Designing a nanobody against FilI

The target is a stretch of FilI, the methanogenesis regulatory histidine kinase of Methanothrix harundinacea.

Target sequence: RDRLLSASAAASYSLLVNYDIDQIIIDVLQLLGEAVEADRAYIFENQTVDGEVLMSQRYEWTKGEVEPQINNPVLQSLPYHPDSSTFYEIISRGRPYVGLVKDLPESERAYLAPQGIVSILIVPIFVEDRLWGFIGFDDCHRERFWSNGEISVLQVAAGSIGGAFIR

Starting nanobody: DVQLVESGGGLVQPGGSLRLSCAASGFTFSRYHMGWFRQAPGKEREFIGGITDSGGSTTYEVSEKGRFTISRDNSKNTLYLQMNSLRPEDTAVYYCAASKYWTSYWEFDYWGQGTLVTVSS

Co-folded model of the target and the binder:
């Protein structure tokens, strides 16, 4: 919708002109999260340790009374487990990962459902053609279909975030 | 045999209304998410919107919200699309589809044959 397009444009501009990346990313997550009416918005960063790719939550915005996950140790240095999960296969190919948590494989439900997540949307972030991490959005209250329009706008925003991390 | 059969299409004047129905059989309707699609002549098939298996949530693609309303009646195994304020650009074949899982890596499992909607003076 027009609100999401406006939020994405504002987020992209902020990332381009500001130097305090940590605070700007949090402001961007709030802007995008409010525009899509999500309960959480967050960014995970990948690290490679001894040849294994791990993901860690680095930034989070939460709406109102929703329980934050930023200090949840389960979400730090978390392996992708590509043999038992399609998540890495999907996002490493540049595709959004979207679904109702009840419809996801058990391997993914096991750590999404305890966070109170009902619906999830994840968009990969690439830096210099490498999967740097991802931005995600949780709905903790509704089973929702994320529209292709919403997904496309958030893919553009993820590209802007990736560009900011080059610096 | 799984079947999805759309009905209610036809010719309507601009500004008019139509209600499309999609009758489902051969599967447990209440366990499937449902979607409406359309394909105008010479264009790619596009998603209009969807509704969860329980009917508790709907989502609409593009600015179709406000003119189109998706609903379902699980006791009658029927999906509905109410279309109001119809325009010539709404002329298309309308399809219903069913999916057991709503995830980015799962395709719709079943498709109807379509019903033609023509909006013309």
């Amino acid at each position: 919708r027009d609100r999401l397009l406006s939020a994405s444009a504002a987020a992209s501009y902020s990332l381009l002109v500001n130097y305090d990346i940590d605070q700007i990313i949090i402001d961007v997550l709030q802007l995008l999260g409010e525009a899509v009416e999500a309960d959480r918005a967050y960014i995970f960063e990948n690290q490679t340790v001894d040849g294994e790719v791990l993901m860690s939550q680095r930034y989070e915005w939460t709406k109102g009374e929703v329980e934050p996950q930023i200090n949840n140790p389960v979400l730090q240095s978390l392996p992708y487990h590509p043999d038992s999960s399609t998540f890495y296969e999907i996002i490493s190919r540049g595709r959004p990962y979207v679904g109702l948590v009840k419809d996801l494989p058990e391997s993914e439900r096991a750590y999404l459902a305890p966070q109170g997540i009902v619906s999830i949307l994840i968009v990969p972030i690439f830096v210099e053609d490498r999967l740097w991490g991802f931005i995600g959005f949780d709905d903790c209250h509704r089973e929702r279909f994320w529209s292709n329009g919403e997904i496309s706008v958030l893919q553009v925003a993820a590209g802007s975030i990736g560009g900011a991390f080059i610096r | 045999d799984v079947q999805l059969v759309e009905s209610g299409g036809g010719l309507v004047q601009p500004g008019g209304s139509l209600r499309l129905s999609c009758a489902a059989s051969g599967f447990t309707f209440s366990r499937y998410h449902m979607g409406w699609f359309r394909q105008a002549p010479g264009k790619e098939r596009e998603f209009i919107g969807g509704i969860t298996d329980s009917g508790g949530s709907t989502t609409y693609e593009v600015s179709e919200k406000g003119r189109f309303t998706i609903s379902r009646d699980n006791s009658k195994n029927t999906l509905y699309l109410q279309m109001n304020s119809l325009r010539p650009e709404d002329t298309a074949v309308y399809y219903c589809a069913a999916s057991k899982y709503w995830t980015s890596y799962w395709e719709f499992d079943y498709w109807g044959q379509g019903t033609l909607v023509t909006v013309s003076s």

Numbering is sequential along each chain and follows no antibody scheme. The target site combines nonpolar residues, including V98 and L100 in strand structure and F145 in a loop, with the charged K102, D103 and E143. The starting nanobody reaches it mainly through CDR2 and CDR3. All structures and binding effects here are computed, not measured. Each round is compared with the working design, the best variant so far.

1. True or false: F108N strengthens binding to FilI? Prediction: false; binding is expected to weaken. Neither phenylalanine nor asparagine at this CDR3 position keeps a steady hold on the target, so direct contacts do not explain the loss. An aromatic ring may support the loop in a way that a small amide cannot. The starting nanobody remains the working design.

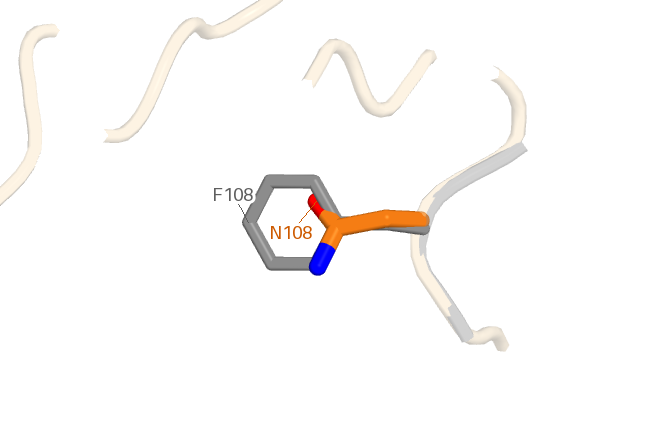
F108N, with no target residue near enough to draw; close-ups show the old side chain in gray, the new one in orange and target residues in blue. Dashes in these pictures mark polar contacts in a single prediction; the description keeps to bonds found in a majority of the models.

2. T59W: keep or toss? Prediction: toss; modelled binding is far worse. In CDR2, T59 hydrogen-bonds to the backbone of target F145 and rests against F145 and S147. Tryptophan replaces its hydroxyl with a bulky double ring, which may not fit these surroundings. The variant cannot be placed reliably on the target, so its contacts are unknown.

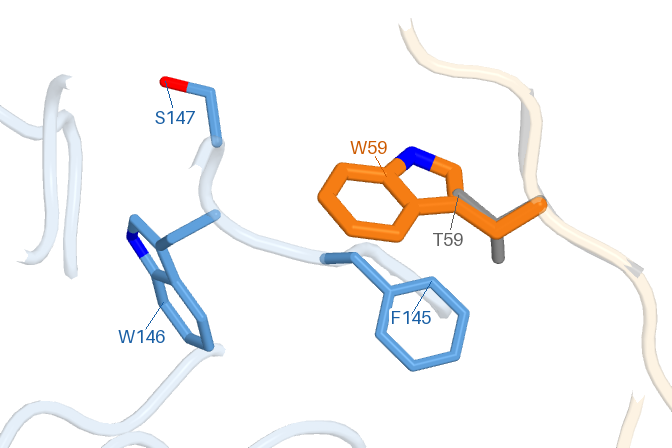
T59W with target F145, W146 and S147.

3. Is F108Y worth synthesizing if the goal is tighter binding? Prediction: yes, likely; the computed gain is large. The CDR3 tyrosine only grazes target F145, but the whole nanobody shifts. Framework F47 now meets F145 while binder T52 leaves it, and W102 replaces S57 as the binder's hydrogen-bond partner for the target E143 backbone. The added hydroxyl may therefore act indirectly, by favoring this arrangement. F108Y joins the working design.

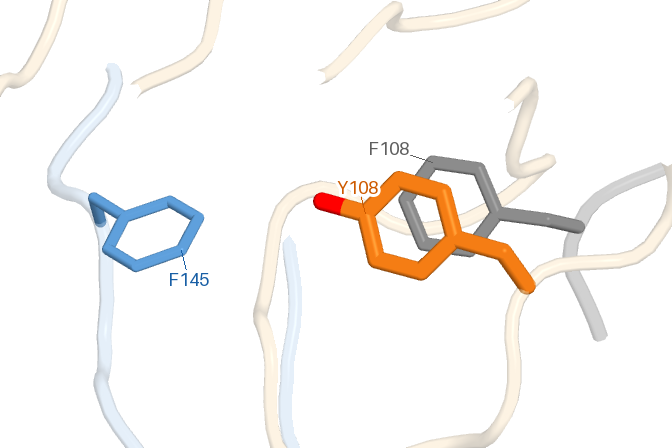
F108Y with target F145.

4. How would you characterise the impact of T59Y on the bound state? Prediction: it is greatly destabilised. Binder T59 lies against target F145, whereas the tyrosine variant has no dependable binding orientation. As with tryptophan, a large ring seems hard to accommodate in CDR2 as it stands. T59 stays.

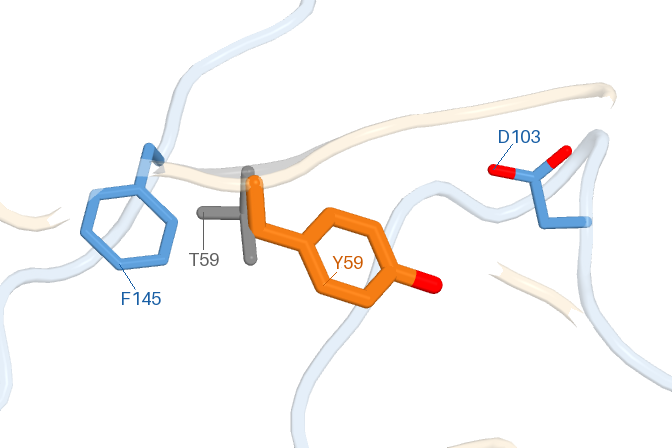
T59Y with target D103 and F145.

5. Does G50A/T59Y make the nanobody a weaker binder? Prediction: no, a stronger one. Y59 takes over threonine's contact with target F145, and A50, also in CDR2, brushes that ring where glycine makes no lasting contact. Only G50A separates this variant from round 4, so alanine is what makes the tyrosine acceptable, perhaps by stiffening the backbone or filling a small gap. Its effect without Y59 is untested. Both substitutions carry forward.

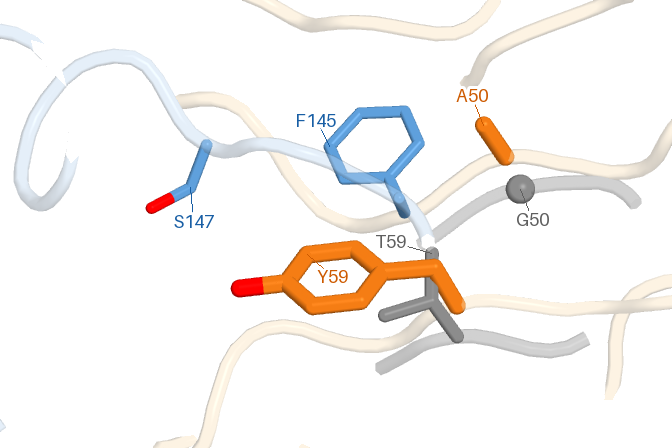
G50A/T59Y with target F145 and S147.

6. True or false: D53E/Y105L tightens binding? Prediction: false; modelled binding becomes much weaker. In CDR2, E53 keeps aspartate's salt bridge to target K102 and stays near the like-charged D103. In CDR3, Y105 by now lies against target P96 and I151; leucine keeps both and adds N148. Elsewhere, binder S57 and S104 lose hydrogen bonds to target E143 and W146, respectively. Those losses may outweigh the new contacts, but neither substitution can be blamed alone. Both are dropped.

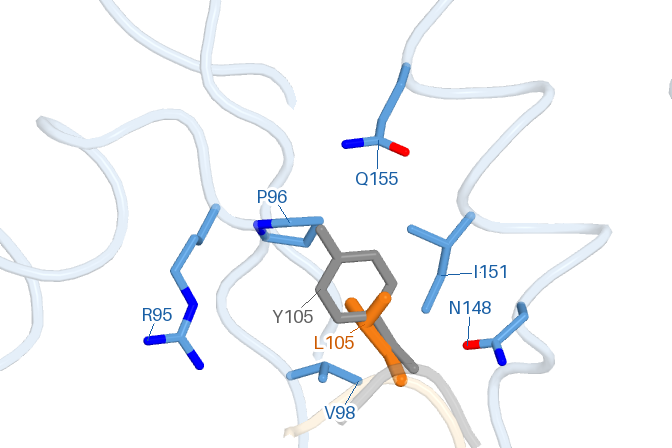
Y105L with target residues including P96, N148 and I151.

7. S104H/W106H: keep or toss? Prediction: toss; expected binding falls sharply. In CDR3, H104 retains serine's contacts with target F145 and N148 but loses the backbone-to-backbone hydrogen bond with W146. H106 touches target V98, giving up tryptophan's packing against I90 and R95. Extra bulk at 104, a smaller and more polar ring at 106, or both could be responsible.

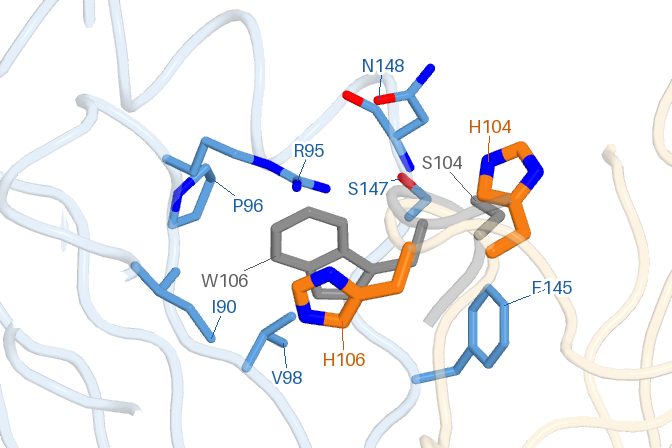
S104H/W106H with target residues including I90, R95, V98, F145 and N148.

8. Is S57T/Y59T worth making for tighter binding? Prediction: no, it probably binds far worse. In the working design's CDR2, S57 hydrogen-bonds to target E143 and Y59 lies against F145. The variant has no trustworthy placement. Threonine preserves a hydroxyl at 57, so losing the ring at 59 is a plausible cause, though added branching at 57 may also matter.

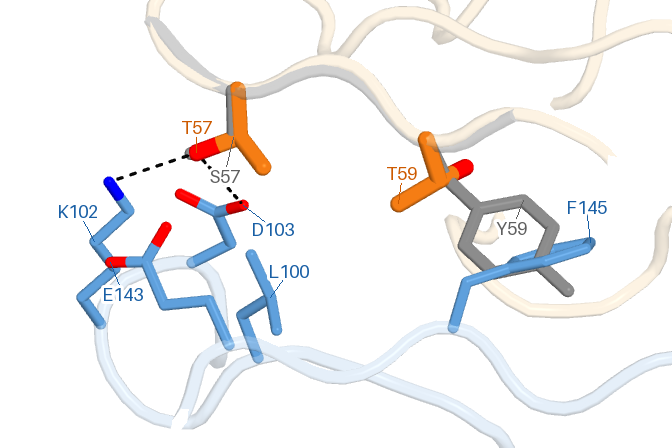
S57T/Y59T with target L100, K102, D103, E143 and F145.

9. What does Y59T/K100Q do to the bound state? Prediction: it destabilises it severely. The pair removes the ring against target F145 and a CDR3 positive charge that only just reaches target D103, and no convincing complex emerges. Y59T is shared with round 8, suggesting that the design now depends on its tyrosine, although neither round isolates it. The working design is unchanged.

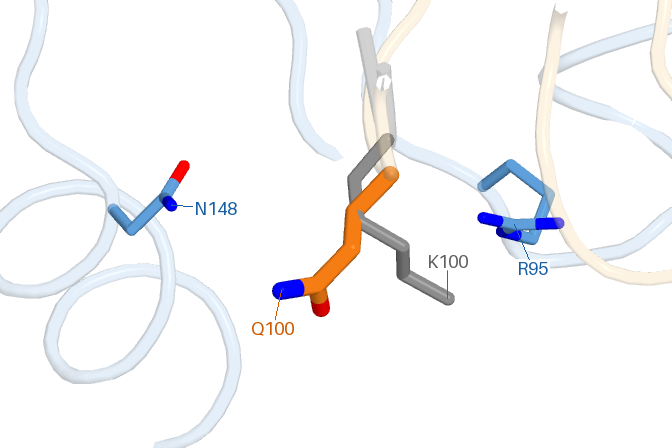
K100Q with target R95 and N148.

10. Does W102V/W106F weaken binding? Prediction: yes, by a wide margin. In CDR3, W102 packs against target L100 and F145 and hydrogen-bonds to the E143 backbone, while W106 meets I90 and R95. Both replacements are smaller and lack a side-chain hydrogen-bond donor. Valine seems the more drastic loss, but the variant's placement is too uncertain to show why it fails. Neither is kept.

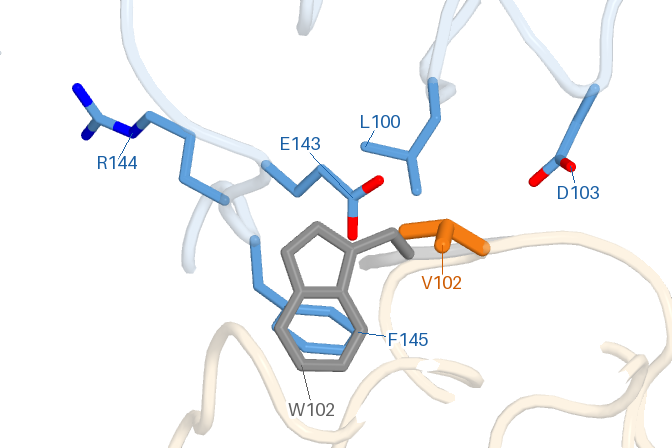
W102V with target L100, D103, E143, R144 and F145.

11. True or false: T52S/W106Y strengthens binding? Prediction: true, though the modelled gain is slight. Y106 trades tryptophan's contacts with target I90 and R95 for packing against V98 and hydrogen bonds to the backbone of P96 and V98. In CDR2, S52 skims target E143, as threonine does. Binder A50 also settles against target F145, and W102 against E143. Tyrosine's mix of ring and hydroxyl may suit this exposed backbone, but the credit belongs to the pair, and both carry forward.

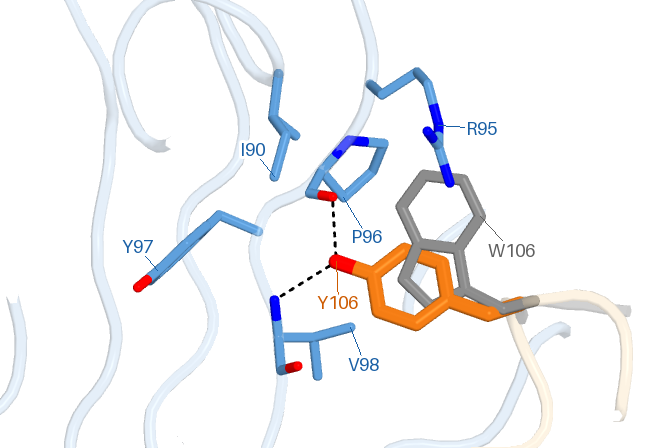
W106Y with target I90, R95, P96, Y97 and V98.

12. Y59L/W102Y: keep or toss? Prediction: toss; computed binding is much poorer. Binder Y59 and W102 both press against target F145, with Y59 also reaching S147 and W102 reaching L100 and E143. The variant finds no well-defined position. Shrinking both partners of F145 may spoil the fit, even though one stays hydrophobic and the other aromatic.

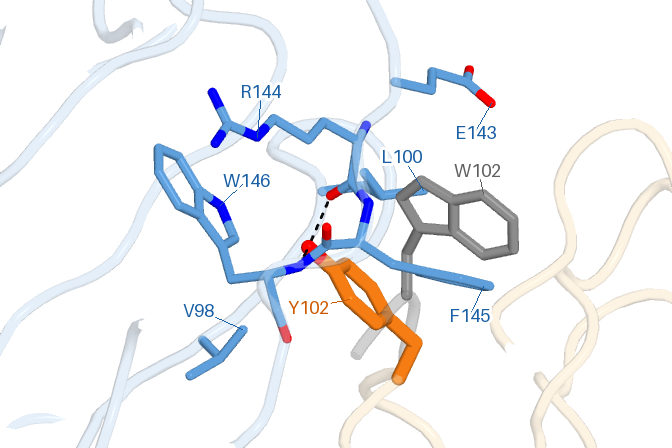
W102Y with target residues including L100, E143 and F145.

13. Is D53Q/S57L worth synthesizing for a tighter complex? Prediction: no, it is expected to bind much more weakly. Neutral Q53 hydrogen-bonds to target D103, relieving a like-charge pairing but giving up the salt bridge to K102. L57 touches target E143 but cannot supply serine's hydrogen bond. This charged patch appears to prefer the original CDR2 partners, though the two effects cannot be separated.

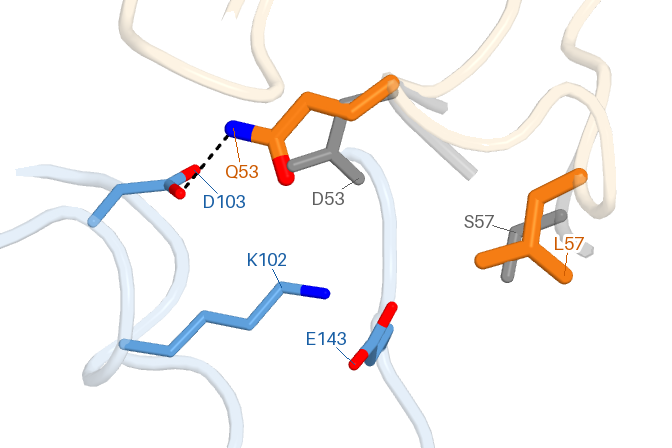
D53Q/S57L with target K102, D103 and E143.

14. How does A50D affect the bound state? Prediction: it is strongly destabilised. Binder A50 sets its methyl group against target F145. Aspartate would bring a larger, charged group to that nonpolar spot, probably at a high cost in lost hydration, although its contacts cannot be modelled reliably. A50 stays.

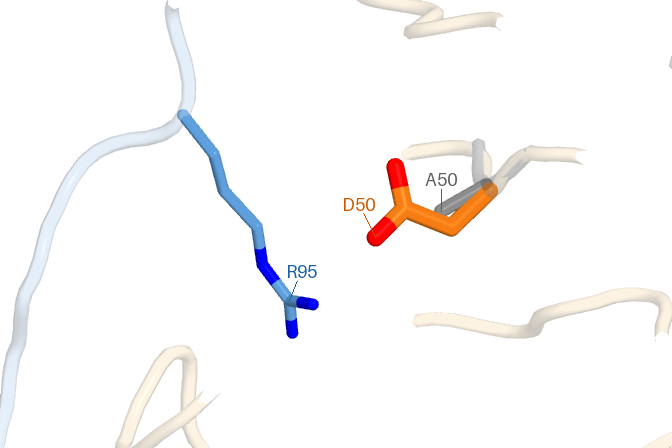
A50D with target R95.

The best design overall is that of round 11. It carries G50A/T52S/T59Y/W106Y/F108Y and is predicted to bind far better than the starting nanobody.

Final sequence: DVQLVESGGGLVQPGGSLRLSCAASGFTFSRYHMGWFRQAPGKEREFIGAISDSGGSTYYEVSEKGRFTISRDNSKNTLYLQMNSLRPEDTAVYYCAASKYWTSYYEYDYWGQGTLVTVSS

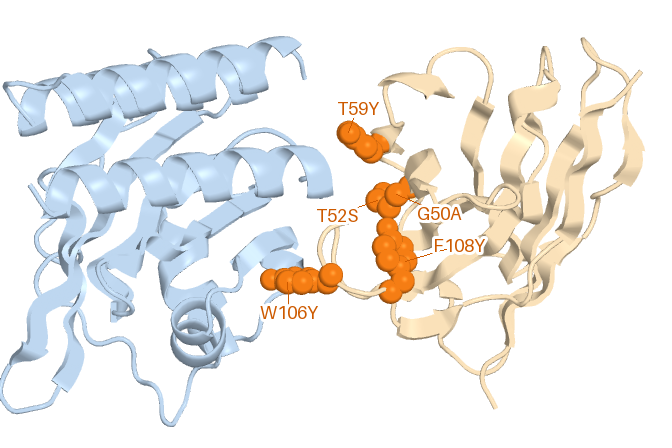
The final complex, with the target in pale blue, the binder in pale orange and side chains that differ from the start as orange spheres.

The predictions favor a binder that surrounds target F145 with closely fitted nonpolar surfaces: aromatic F47, Y59 and W102, with a small alanine at 50 accompanying Y59. At the charged edge, they favor an acidic D53 facing target K102 and a small hydroxyl side chain at 57 facing E143, while binder H33 hydrogen-bonds to D103.

In CDR3, the favored design reaches the target's backbone: T103 and the small S104 bond to W146, and Y106 bonds to P96 and V98. Binder Y105 adds packing against target P96, N148 and I151, and tyrosine is preferred at 108 despite little direct contact.

The predictions argue against aspartate at binder position 50, asparagine at 108, and a large ring at 59 while 50 is glycine. On the less direct evidence of paired substitutions, they also discourage shrinking Y59 or W102, enlarging S104, and giving up the polar contacts of D53 and S57.